# Mutating a nanobody against a Clostridiaceae nucleotidyltransferase family protein

A histidine in a loop, with leucines close by on either side, was the landmark of the site examined here. The target was a nucleotidyltransferase family protein from Clostridiaceae, possibly a single domain of it, and the binder was a 112-residue nanobody. All structures and binding effects below were computed, and none was measured in a laboratory.

Target sequence: MQLINQLKEKRNEIHRIAKLYGVVKLCLFGSVVREEDNENSDVDFLVEFEEGRTLFDLIRLKQDLESLLNKPVDVVTEKSLHPLLREKIEIEAVQI

Starting nanobody: EVQLVESGGGLVQAGGSLRLSCVASGITIKGHTLAWYRQPPGNERDWVATIISKRGYYADSVKGRFTVSRDNAKNTLYLQMNSLEPEDTATYYCWDADVEIWGQGTLVTVSS

Folding the sequences together gives this model.
């Protein structure tokens, strides 16, 4: 079973965890979306947090998603990306 | 104290190579989004490359010539610059997007 399909099967749990930490937009990007992933690949999430969230929310979100998925997870916010890079990532990003 | 310290800049002839290093202290860079920017003399700071996890993203002007990488055990970000051109002359800065800090910069001069 491809990793993208495993993530879709866990969609409800992923969203429950994301809402706990104030995520208002949750997308996948990177090798998983391009179907170029392998057993060593991270799962890359592009997120937008509601106002008032801090680095602690990002760290805890990453930890809980890693526990759920049993794989390394990267959590990236739009504001952490240069506009040209953000544009490239948003083109491939898939909302989950 | 949290610091990013760049090194490896210098004078190099066109066609040459340099490797820049950015050593972090006071923080651990594992899991952070890191980037290189450059500021040519008299110009604005331009984006060069970003690394997310192990994956590098590049400005069009440097794609195929520059490689960004990291060594989490050494708490260090690298920029390998090949096939240097005079237009690559700039002060190069590292940037940690997660904690929003800049390094002090390292000057690269490429002579024709």
């Amino acid at each position: 079973m491809q990793l993208i399909n495993q993530l879709k099967e866990k969609r409800n749990e992923i969203h429950r965890i994301a809402k706990l930490y104030g995520v208002v937009k949750l997308c996948l990007f990177g090798s998983v979306v391009r179907e170029e992933d392998n057993e060593n690949s991270d799962v890359d999430f592009l997120v937008e947090f509601e106002e008032g969230r801090t680095l602690f929310d990002l760290i805890r979100l990453k930890q809980d998603l890693e526990s759920l998925l049993n794989k390394p997870v990267d959590v990236v916010t739009e504001k952490s990306l240069h506009p040209l890079l953000r544009e490239k990532i948003e083109i491939e990003a898939v909302q989950i | 104290e949290v610091q990013l310290v760049e090194s490896g800049g210098g004078l190099v002839q066109a066609g040459g190579s340099l490797r820049l290093s950015c050593v972090a202290s006071g923080i651990t860079i594992k899991g952070h989004t890191l980037a290189w920017y450059r500021q040519p003399p008299g110009n604005e700071r331009d984006w060069v490359a970003t690394i997310i996890s192990k994956r590098g993203y590049y400005a069009d002007s440097v794609k195929g010539r520059f490689t960004v990488s990291r060594d989490n055990a050494k708490n260090t970000l690298y920029l390998q610059m090949n096939s240097l051109e005079p237009e690559d002359t700039a002060t190069y800065y590292c940037w940690d997007a997660d904690v929003e800090i800049w390094g002090q910069g390292t000057l690269v001069t490429v002579s024709s």

Residues are numbered sequentially along each chain, without an antibody numbering scheme. Each round compared a variant with the reference, the best design up to that point. The first reference was the starting nanobody, which could not be placed on the target with confidence.

## Round 1: A97S

As a result of A97S, in the binder's CDR3, predicted affinity was neither gained nor lost. Serine added a hydroxyl to a small side chain, but the binding mode stayed uncertain, and the reference kept Ala97.

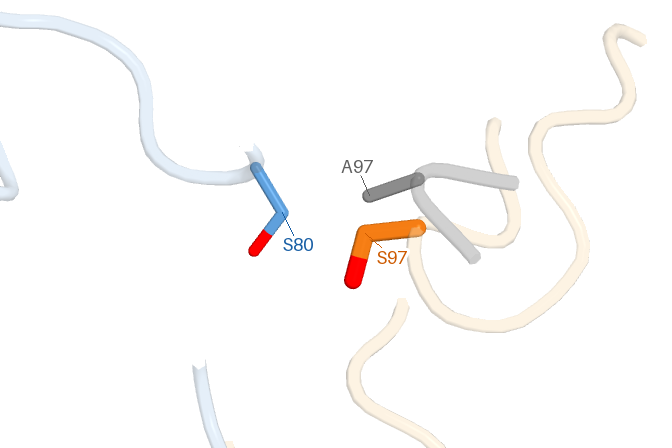
A97S near target Ser80, with the old side chain in gray, the new one in orange and target residues in blue. Here and below, any dashes link polar atoms that lie close in one sampled model; some don't hold up in repeat predictions, and the text doesn't count them.

## Round 2: T33Y

T33Y, in CDR1, diminished predicted affinity relative to the reference. A large aromatic ring replaced a compact polar group. Neither design docked convincingly, so no particular contact could be blamed, and Thr33 stayed.

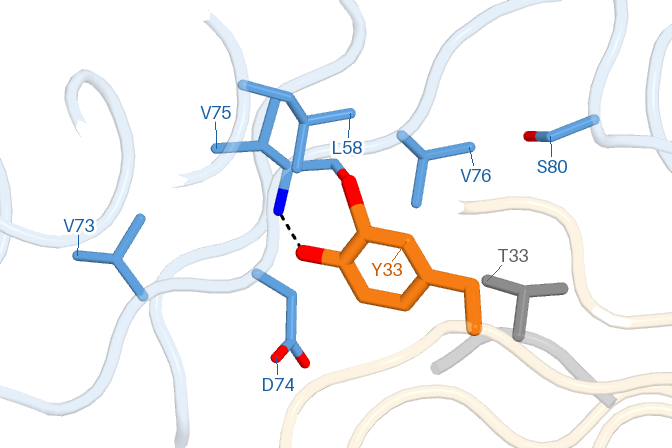
T33Y with target Leu58, Asp74, Val76 and Ser80.

## Round 3: S53F

Versus the reference, the CDR2 mutation S53F was predicted to bind worse. Phenylalanine brought bulk and removed a hydrogen-bonding hydroxyl, though without a reliable complex it was unclear which mattered. Ser53 was retained.

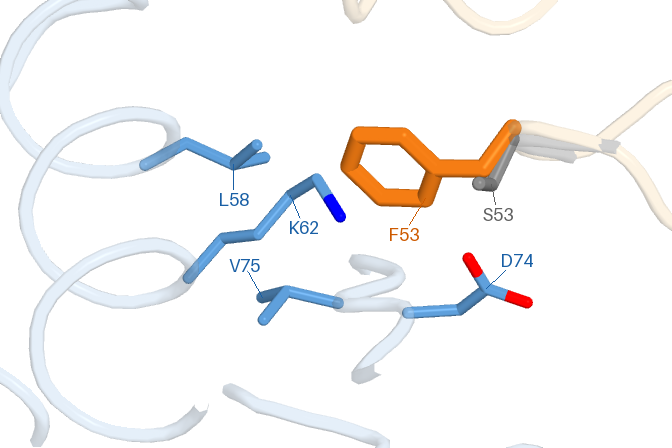
S53F with target Leu58, Lys62, Asp74 and Val75, the old binder laid onto the new pose.

## Round 4: Y57V

Computed affinity after Y57V, also in CDR2, was reduced. Valine offered much less surface for packing than the tyrosine ring, but the binder's placement remained too doubtful to confirm that explanation. The mutation was dropped.

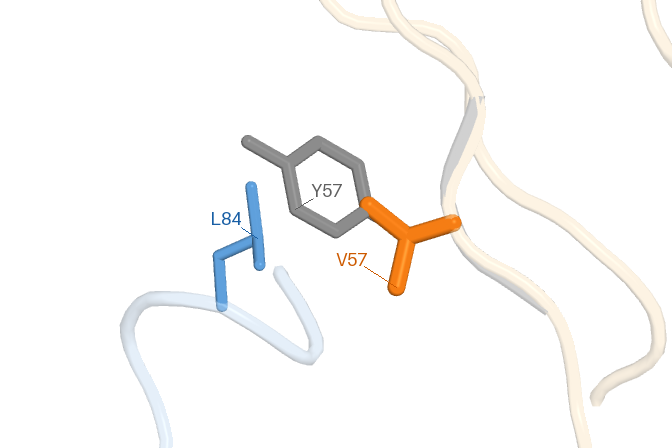
Y57V near target Leu84, the old binder laid onto the new pose.

## Round 5: T50K

The T50K variant, altered at the start of CDR2, lost predicted affinity. A long, positively charged chain took the place of a short neutral one. The orientation on the target was still unresolved, and Thr50 remained.

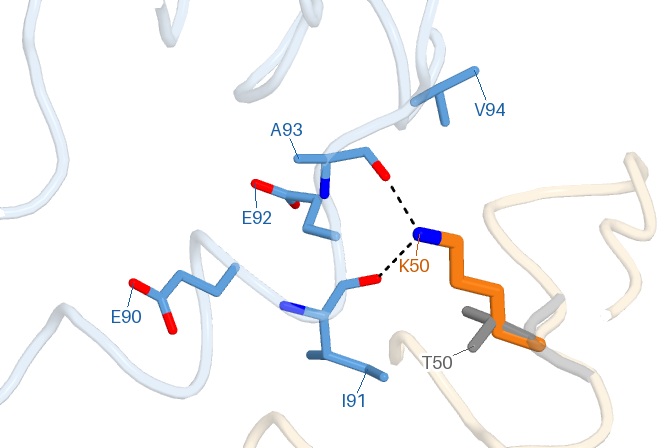
T50K with target residues Glu90 to Val94, the old binder laid onto the new pose.

## Round 6: I52W

As a result of I52W in CDR2, modelled affinity was lost. Both residues were hydrophobic, so the size or shape of tryptophan may have been the difficulty, though there were no dependable contacts to check. The reference kept Ile52.

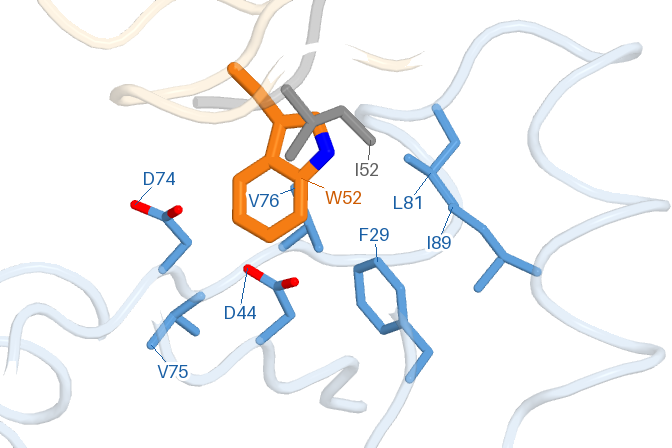
I52W with target Phe29, Asp74, Val76, Leu81 and Ile89.

## Round 7: T33R

T33R left predicted affinity below that of the reference and was discarded. The complex was again uncertain. Tyrosine and arginine differed chemically but were both much larger than threonine, which hinted at limited room at this CDR1 position.

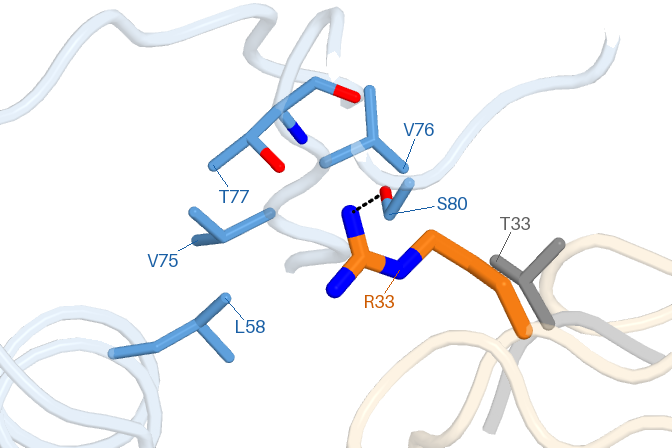
T33R with target Leu58, Val76, Thr77 and Ser80.

## Round 8: T50I

Against the reference, T50I was expected to bind worse. Isoleucine preserved threonine's branching while exchanging its hydroxyl for more hydrocarbon. No trustworthy pose emerged to explain the result, and threonine stayed, having outperformed both a charged and a nonpolar replacement.

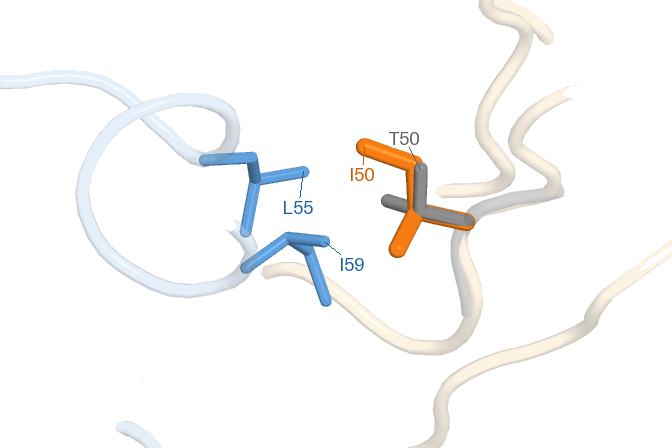
T50I with target Leu55 and Ile59, the old binder laid onto the new pose.

## Round 9: K30D

Predicted affinity after K30D, a charge reversal in CDR1, was improved, and this variant became the reference. The binder now settled into a defined pose, yet Asp30 made no persistent contact with the target. The contacts therefore did not explain the gain. Longer-range electrostatics or a change in the loop's preferred shape may have contributed.

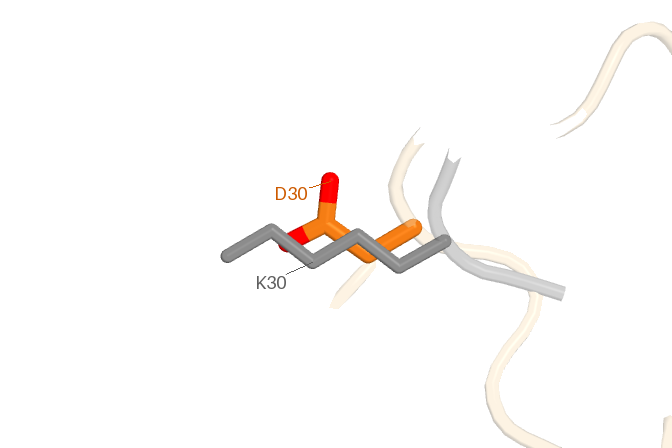
K30D, with no target residue close enough to be drawn.

## Round 10: S53K

The S53K variant lost predicted affinity. In the reference, binder Ser53 lay against target Asp42 and hydrogen-bonded to both Asp42 and Asp74. Lysine might have seemed a natural partner for these acids, but with it the pose became unreliable. Its length probably outweighed any charge attraction, and Ser53 was kept.

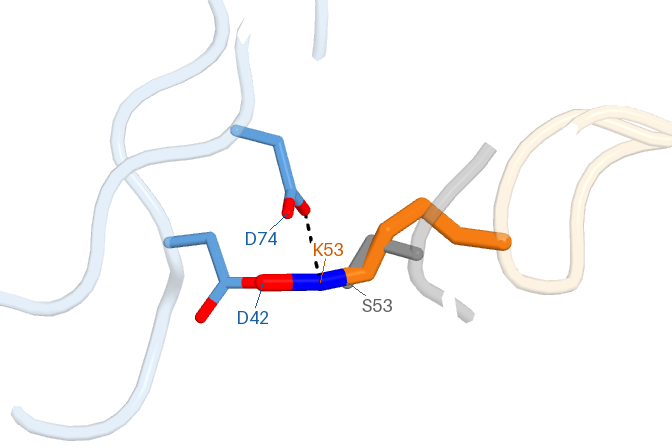
S53K with target Asp42 and Asp74.

## Round 11: A97S

As a result of A97S, now tested alongside Asp30, computed affinity neither rose nor fell appreciably. Binder Ala97 had rested against target Ser80. Serine kept that contact and added a hydrogen bond to the Ser80 backbone, while binder Asp98 came to lie against target Leu55.

A new hydrogen bond need not pay off, because its partners must first give up their bonds to water. The reference was unchanged.

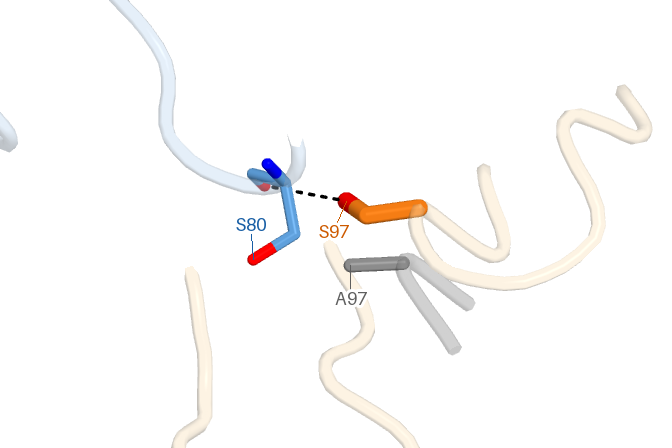
A97S with target Ser80.

## Round 12: A97G

A97G greatly improved predicted affinity over the reference and was carried forward. Where alanine had packed against target Ser80, glycine only grazed Lys79 and Ser80, and the whole binder shifted.

Binder His32 now met target Leu55, Thr33 packed against target Ser80, and Arg55 formed a salt bridge with target Asp44. Binder Arg55 also escaped an unfavorable approach to target Arg34. In exchange, binder Trp47 lost its contact with target Leu84, and Ser53 lost its hydrogen bond to target Asp74.

Removing a methyl group, or freeing the backbone, apparently let the surrounding loops seat better. The benefit seemed to lie in contacts made elsewhere.

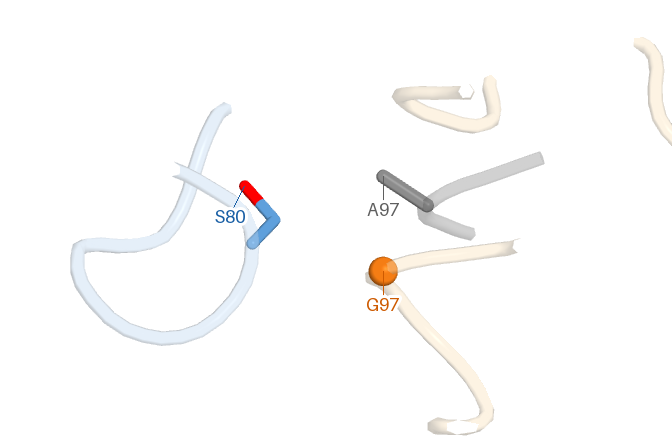
A97G with target Ser80.

## Round 13: G97N

Versus the reference, G97N was predicted to bind far worse. Glycine's light touch on target Lys79 and Ser80 gave way to a complex with no dependable arrangement. Asparagine was larger than alanine or serine, and the result supported the inference that this position worked best when left empty. Gly97 stayed.

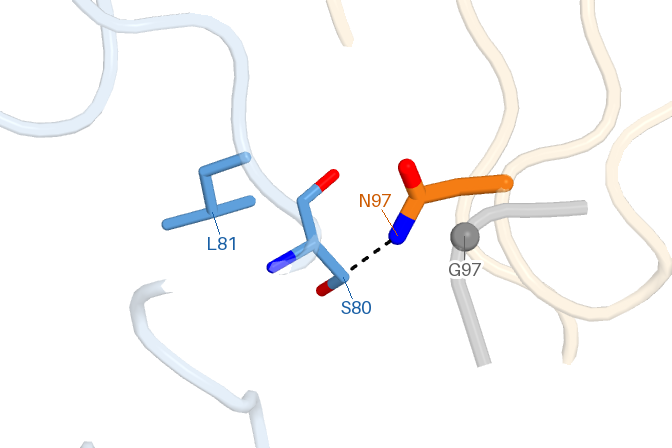
G97N with target Ser80 and Leu81.

## Round 14: S53G and D98T

Modelled affinity after S53G in CDR2 and D98T in CDR3 was improved, and the double mutant became the reference. Binder Ser53 had hydrogen-bonded to target Asp42, whereas Gly53 merely brushed Asp42 and Asp74. Binder Asp98 had made a backbone hydrogen bond to target Lys79, whereas Thr98 packed against target Leu58.

An uncharged residue with a methyl group plausibly suited that leucine, and glycine may have eased the fit beside the aspartates. Neither mutation was tested alone, so the credit could not be assigned. The gain came even though binder Arg55 lost its salt bridge with target Asp44 and moved back near target Arg34.

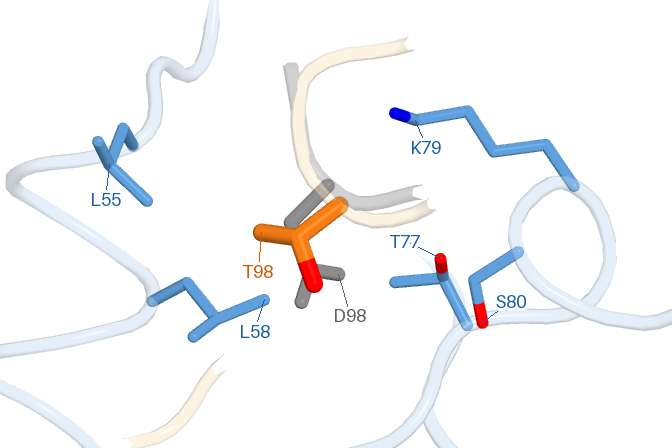
D98T with target Leu55, Leu58, Thr77, Lys79 and Ser80.

## Round 15: Y57P and G97L

The variant carrying Y57P and G97L lost a great deal of predicted affinity and was set aside. In the reference, binder Tyr57 packed against target Leu85, and Gly97 skimmed target Lys79 and Ser80. The double mutant could no longer be positioned reliably.

Proline removed the ring and constrained the backbone, while leucine filled a position where asparagine had already fared badly. Either could have caused the loss, or both together.

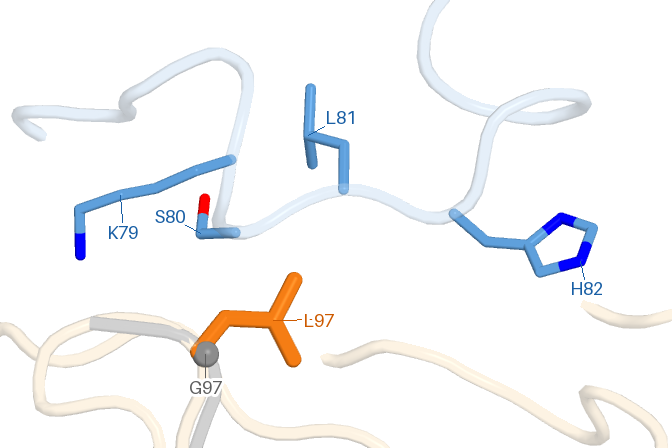
G97L with target Lys79, Ser80, Leu81 and His82, the variant laid onto the earlier design's pose.

## Round 16: G53R

As a result of G53R, much predicted affinity was lost, and Gly53 was retained. Glycine had made only glancing contact with target Asp42 and Asp74. Arginine packed against both and formed a salt bridge with Asp42, so the contacts alone did not account for the drop.

Phenylalanine, lysine and arginine had now all done poorly here. Size was their common feature, suggesting that the cost of accommodating a large side chain exceeded the value of a charge pair.

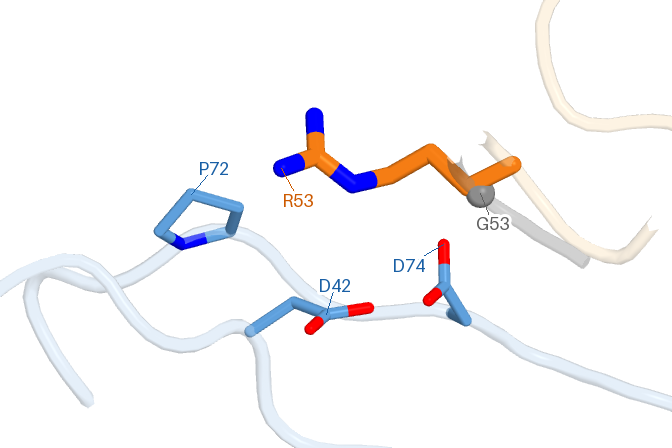
G53R with target Asp42, Pro72 and Asp74.

## Round 17: D30E

D30E retained about the same predicted affinity as the reference, which kept Asp30. By this stage, binder Asp30 lightly touched target Ile59 and Lys62, while Glu30 grazed only Ile59. The tie suggested that negative charge, or simply the absence of lysine, mattered more than side-chain length at this edge of the interface.

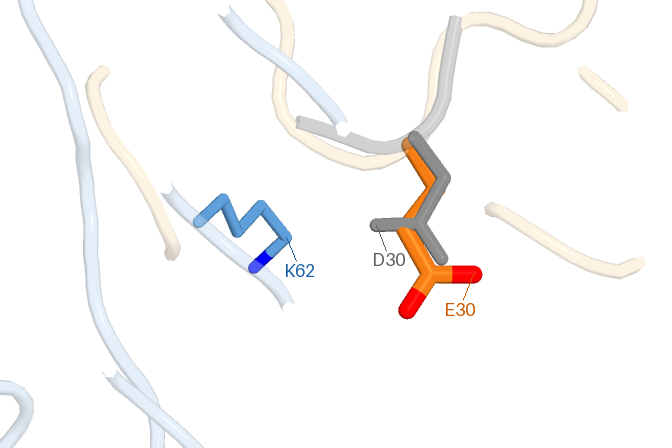
D30E with target Lys62.

## The final design

The best design overall came from round 14 and carried K30D, S53G, A97G and D98T. It was predicted to bind far better than the starting nanobody, with a confidently modelled interface.

Final nanobody: EVQLVESGGGLVQAGGSLRLSCVASGITIDGHTLAWYRQPPGNERDWVATIIGKRGYYADSVKGRFTVSRDNAKNTLYLQMNSLEPEDTATYYCWDGTVEIWGQGTLVTVSS

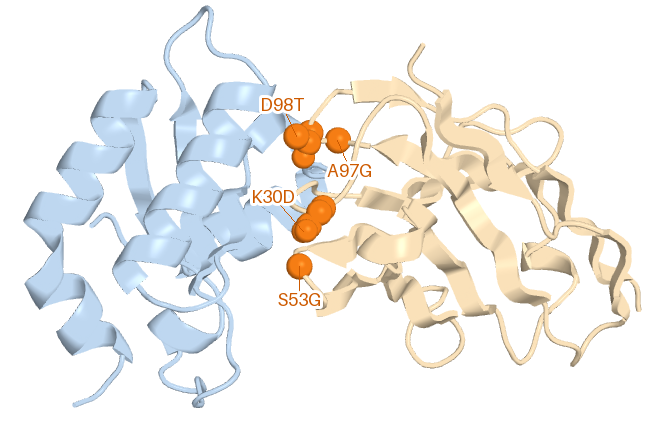
The final complex, with the target in pale blue, the binder in pale orange and the side chains that differ from the start as orange spheres.

## What the predictions favor against this target

The predictions favored broad packing against the target's nonpolar residues. Binder Tyr37 and Trp47, both in the framework, met target His82, while Trp47, Thr50 and Tyr57 covered target Leu85. Binder Ile52 lay against target Phe29, Asp74 and Val76. On the helix bearing target Leu55 and Leu58, binder His32 and Val99 contacted the former and Thr98 the latter. Binder Thr33 rested on target Ser80, and Glu100 formed a salt bridge with target Lys79. Several of these binder positions were never varied, so their importance rested on the model alone.

Among the tested positions, the calculations preferred glycine at 97, a small residue at 53 and an acid over lysine at 30. Threonine at 98 was favored together with Gly53, its only tested context. Threonine at 33 and 50, isoleucine at 52 and tyrosine at 57 beat their alternatives, although the single mutations there were all tested before the pose was defined.

The predictions argued against bulk at binder positions 33, 52, 53 and 97, even when, as at 53, it offered a salt bridge. Like charges remained close between binder Arg55 and target Arg34, and between binder Lys63 and target Lys88, but mutating either binder residue was untested. Overall, the models favored a binder that packed against the leucines and left room beside target Ser80, Asp42 and Asp74.